Designing a nanobody against a DinB-like protein

An aspartate sits in the middle of the helical surface this nanobody covers, an acidic side chain among largely nonpolar neighbours. The target is a DinB-like domain-containing protein from unclassified Chloroflexota, possibly a single domain of it. No binder here has been made or assayed, so every structure and binding effect is a prediction.

Target sequence: MHTRDEAWGALDSGFKTFMDTMGQLTEEELTSRPVVGKWSVKDVVAHVWSLMEEAARTVKAWDGRRPWQEGVAFDDEWNERHVREKEALALIAVVDGLTGAHRQLMHLLDVAEDEALAVVAKDPKGEEMPLVDYFYAMAQYYNDHVNDLKAYQDHCLECD

Starting nanobody: QVQLVESGGGLVQAGGSLRLSCAASGSTVDINLMGWYRQAPGKQRDFLAVIIWEDFTFYADSVKGRFTISRDNAKNTAYLQMNSLKVEDTAVYYCAASLIDERGTLYWGQGTQVTVSS

Predicted starting complex, target first:
Amino acid sequence: MHTRDEAWGALDSGFKTFMDTMGQLTEEELTSRPVVGKWSVKDVVAHVWSLMEEAARTVKAWDGRRPWQEGVAFDDEWNERHVREKEALALIAVVDGLTGAHRQLMHLLDVAEDEALAVVAKDPKGEEMPLVDYFYAMAQYYNDHVNDLKAYQDHCLECD
Amino acid sequence: QVQLVESGGGLVQAGGSLRLSCAASGSTVDINLMGWYRQAPGKQRDFLAVIIWEDFTFYADSVKGRFTISRDNAKNTAYLQMNSLKVEDTAVYYCAASLIDERGTLYWGQGTQVTVSS
């Protein structure tokens, strides 16, 4: 079981790295070029925004019985639907959405009691863990998408 | 319920500098994002720069290296330092802000005119 400080540090580091990596891209790279399948960086940000909002809902419902919304699968259909719901928003509105959702998740970690962080429940994928480890696991969504962005950035830097 | 007031616009010679300010007031308990856009006559409103919290900044490619955004959270005020101004920077400059509890929604100021003469 991770500590509160380990989960906090992982989320903070993952978020900061994601934001810094995105900030190195040009405006065209952020909005026009596909980086994951058909998704632009803007679409990736919308996706991560949606994941962090669902994470906050999962955390609020973490009671050892039913820690996640029934029917949330995080499959390709769920992911695509939530990206499409945000496609009309400007890039900066999508970035605002992610940063706000991240701040909410960090606040939930800050105010959670130590006893609550130790409660074991099933996450949305059905995996049992204490709540603090769920917070820690959410940092991996930042890290995974950082790797996708860096792979595309390296390719484009070599396209000249 | 946030009001944004831009100031610092005016006439400046090409190659010159100008500093814009945007003060937020009203129910501004938690502003997340503050930013700057501009609109030239007959054109769409273009993104320029944004600052999220104290240190995450993003710039449009056209202004990188010339414009710098900064923010004073105690005063709920954002600043845009504009250097090496060009005639094509002539536009009405708009401040934007978001609130943490209204994700994806931007509030806008009334704008301030910037005119760059050759």

Both chains are numbered sequentially, not by an antibody scheme. The aspartate is target D96, and it begins with hydrogen bonds from binder N32, S98 and G104. Its helix also presents I92, T99, G100 and R103, while a second helix supplies F15, M19 and G23. Mutations are always in the binder, and each mutant is built on and compared with the incumbent, the best design so far.

1. L33Y, in CDR1, is predicted to bind far more weakly. The leucine rests against target I92 and D96, whereas the tyrosine mutant yields no reliable model of the complex. There are no new contacts to inspect, but the ring is probably too large for this space.

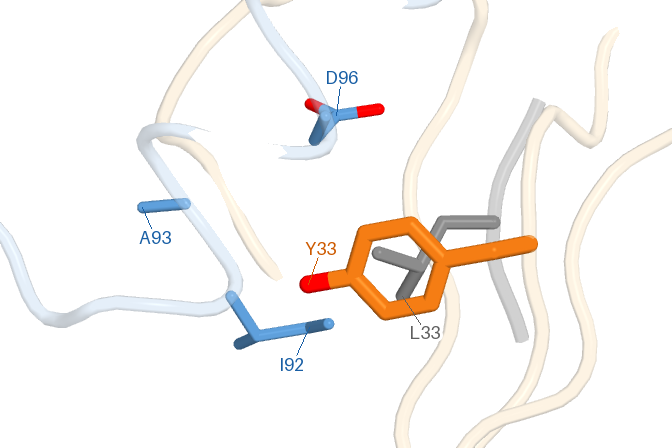
L33Y beside target I92, A93 and D96, with the old side chain gray, the new one orange and target residues blue. Only one of the repeated predictions is pictured each time, with dashes for its possible hydrogen bonds; a bond that most other predictions lack is treated as absent in the text.

2. I52T, in CDR2, is expected to enhance affinity. Threonine keeps the isoleucine's contact with target T99, and nearby binder E54 now reaches target F15. A smaller, more polar side chain may suit the neighbouring threonine and let the loop settle closer. This mutant becomes the incumbent.

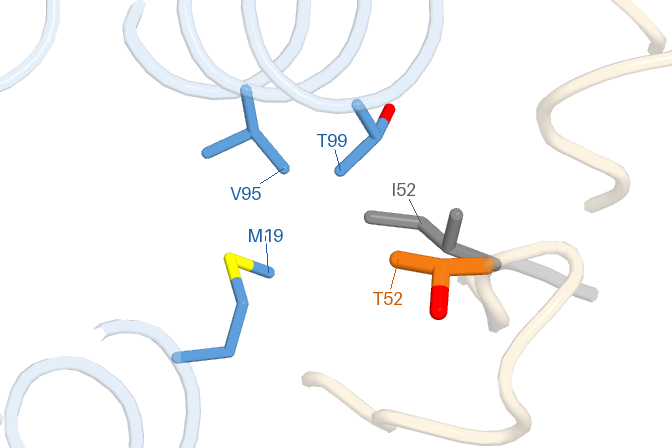
I52T with target M19, V95 and T99.

3. With S98D, in CDR3, we expect a much weaker binder. The serine donates a hydrogen bond to target D96; aspartate gives that up and sets one negative charge beside another. Binder R103 also loses contacts along the helix. Small gains at binder F58 and D61 apparently cannot offset the repulsion.

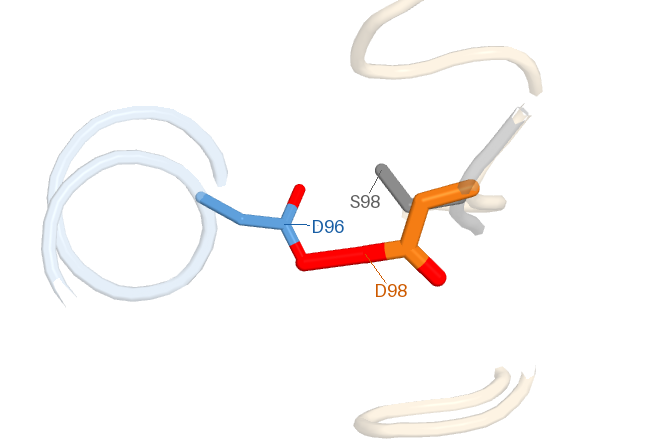
S98D with target D96.

4. F56E is expected to reduce affinity. This CDR2 phenylalanine lies across target K16, M19 and D20, while glutamate only grazes F15 and K16. Binder T52 and E54 lose their hold on target T99 and F15, and E54 ends up near the like-charged target D12. Binder D30 gains a salt bridge to target R103, but losing the ring's broad nonpolar face seems to matter more.

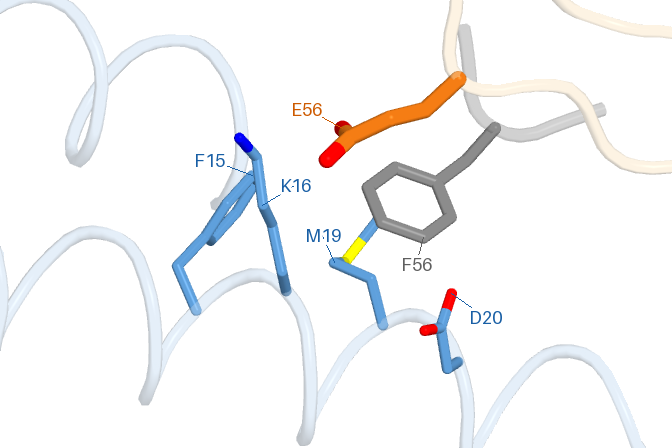
F56E with target F15, K16, M19 and D20.

5. For T52H, the prediction is much weaker binding. Histidine still touches target T99, but binder N32 loses its hydrogen bond to the target D96 backbone and E54 leaves target F15, although binder L106 picks up target A93. The ring probably wedges the neighbouring loops out of position, consistent with a preference for something small here.

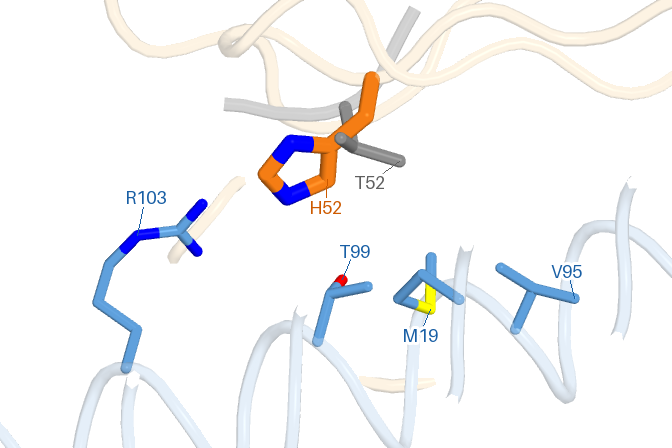
T52H with target M19, V95, T99 and R103.

6. E54T, in CDR2, is predicted to bind more weakly. Glutamate lies against target F15, which the shorter threonine hardly reaches. Binder R103 also loses its hydrogen bond to the target G100 backbone. The nonpolar stem of glutamate may be useful here, despite its charged tip.

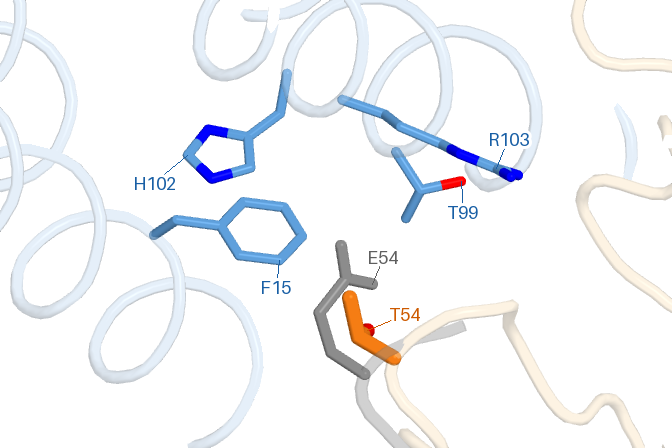
E54T with target F15, T99, H102 and R103.

7. E54W is expected to be a weaker binder. Tryptophan keeps the contact with target F15 and adds T99, H102 and R103, and binder D61 gains a hydrogen bond to the target E27 backbone. However, binder T52 comes off target T99, and binder R103 again loses its bond to target G100. Touching more of the target is not enough: the position may want a long, flexible side chain, or an acid near target R103. E54 stays.

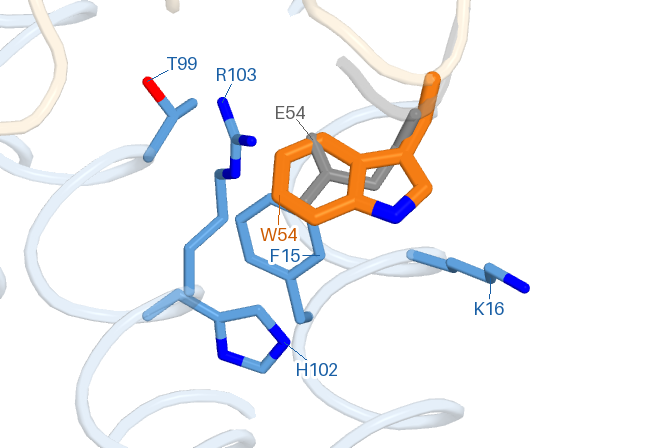
E54W with target F15, K16, T99, H102 and R103.

8. L33V is predicted to bind more tightly. In the incumbent, leucine touches only target D96; valine touches both I92 and D96. Binder F58 gains target V95, though binder R103 gives up its bond to target G100. Taken with the tyrosine result, this suggests a cramped spot where a compact side chain lets the surfaces close. The new incumbent carries I52T+L33V.

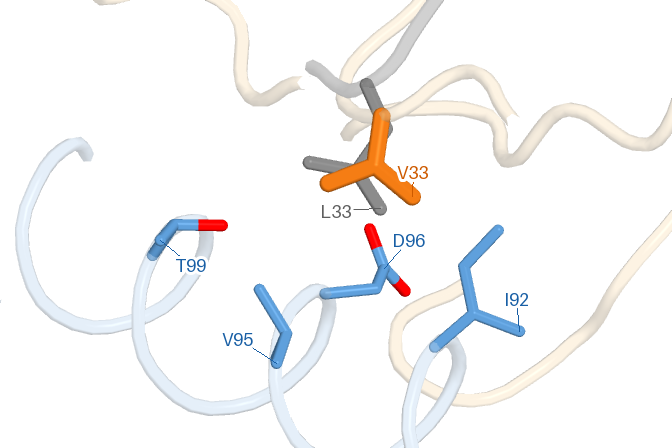
L33V with target I92, V95, D96 and T99.

9. Together, I100F+L106F in CDR3 are expected to enhance affinity. Binder position 100 extends its reach from target R103 to G100 and Q104 as well, and position 106 spreads from target I92 onto A93 and D96. Binder R103 regains its bond to target G100 but leaves G97, and binder S98 loses some close contact with D96. Flat rings plausibly suit a helix face left open by glycine and alanine, though the gain cannot be assigned to either mutation alone. Both join the incumbent.

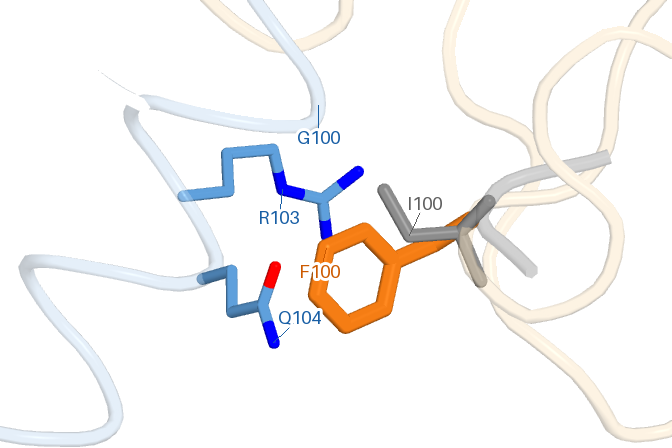
I100F with target G100, R103 and Q104.

10. N32E, in CDR1, is expected to reduce affinity sharply. Asparagine hydrogen-bonds to the backbone and side chain of target D96, and to target T99 and R103. Glutamate forms a salt bridge with that arginine and still touches T99, but replaces the network with a negative charge beside D96. Binder E54 and F100 also lose contacts. As at position 98, the aspartate appears to need a hydrogen-bond donor.

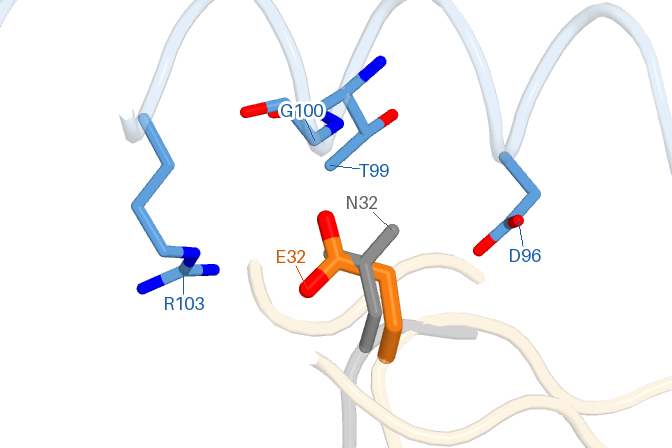
N32E with target D96, T99, G100 and R103.

11. R103P, in the binder's CDR3, leaves predicted affinity about the same. The arginine lies over target G100 and hydrogen-bonds to its backbone and to target Q104; proline makes no lasting contact. The contacts do not explain this tolerance, though exposed hydrogen bonds often add little because water competes for them. The incumbent keeps its arginine.

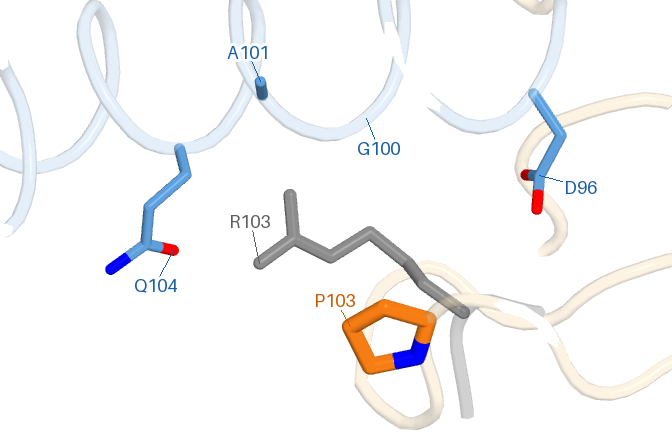
Binder R103P with target D96, G100, A101 and Q104.

12. F56W is predicted to bind about as tightly as the incumbent. The phenylalanine now covers target F15, K16, M19 and D20; tryptophan covers the first three and hydrogen-bonds to D20. Binder E54 loses target F15, and binder K64 loses a bond to the target Q24 backbone. These changes may cancel, and F56 is retained.

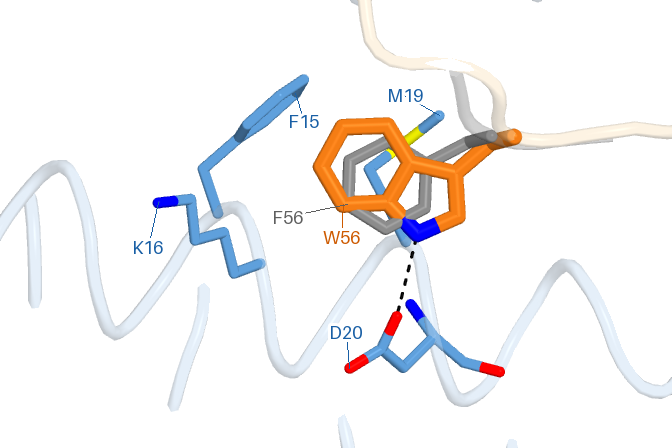
F56W with target F15, K16, M19 and D20.

13. Y59W+F100L is expected to make little difference to affinity. Binder position 59, in CDR2, bonds to target E27 backbone to backbone, which tryptophan does just as tyrosine did. Leucine at 100 keeps target G100 and R103 but drops Q104, while the backbone of binder I31 gains a bond to target R103. A ring at 100 may therefore be dispensable, unless the two mutations offset each other. Neither is kept.

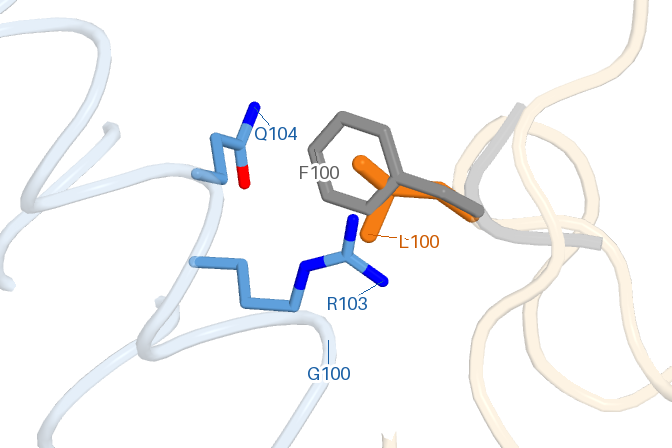
F100L with target G100, R103 and Q104.

14. G35V+F56H is expected to give a weaker binder. In CDR1, valine makes real contact with target I92, which glycine only brushed. Histidine at 56 keeps target K16 and M19 and hydrogen-bonds to D20, but loses F15. Binder F47 and F106 come away from target L91 and A93. Either crowding at 35 or the smaller, more polar ring at 56 could be responsible.

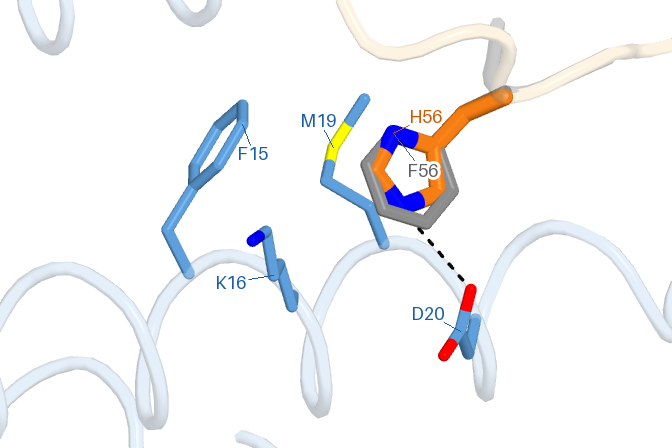
F56H with target F15, K16, M19 and D20.

15. With F56L, binding is predicted to be weaker. Leucine retains target F15, K16 and M19 but misses D20. Further away, binder N32 loses its bond to target T99, and binder F47 and Y59 both lose target E27. Hydrophobicity alone seems insufficient; a broad ring may help seat the whole nanobody.

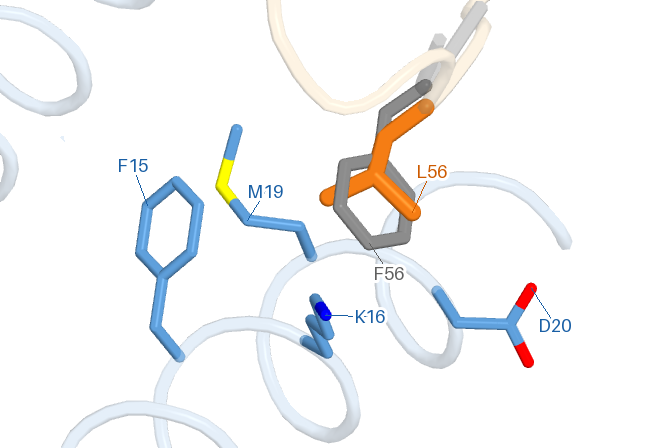
F56L with target F15, K16, M19 and D20.

The best design overall is mutant 9, carrying L33V+I52T+I100F+L106F. It is predicted to bind far more tightly than the starting nanobody, and its interface is modelled with confidence.

Final nanobody: QVQLVESGGGLVQAGGSLRLSCAASGSTVDINVMGWYRQAPGKQRDFLAVITWEDFTFYADSVKGRFTISRDNAKNTAYLQMNSLKVEDTAVYYCAASLFDERGTFYWGQGTQVTVSS

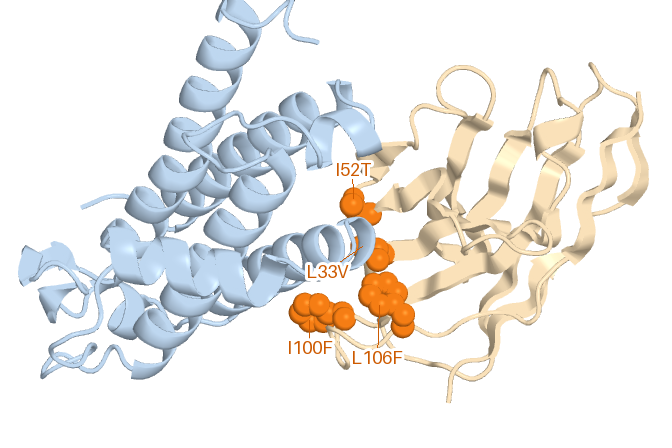
The whole final complex, with the target pale blue, the binder pale orange and side chains that differ from the start as orange spheres.

The predictions favor a binder that surrounds target D96 with neutral hydrogen-bond donors: the side chains of N32 and S98, and the backbone of G104. Close by, they favor compact residues, valine at binder 33 and threonine at 52. The target patch of F15, K16, M19 and D20 is best covered by a large aromatic at binder 56, either phenylalanine or tryptophan, with glutamate preferred at 54 and F58 lying alongside over target M19, M22, G23 and V95. In CDR3, the paired phenylalanines at 100 and 106 suit the helix from target I92 to Q104, although leucine may serve at 100 and the binder's R103 appears dispensable.

Above all, the models argue against acids at binder 32 or 98 and rings at 33 or 52. They also discourage a smaller or charged residue at 56, and threonine or tryptophan at 54.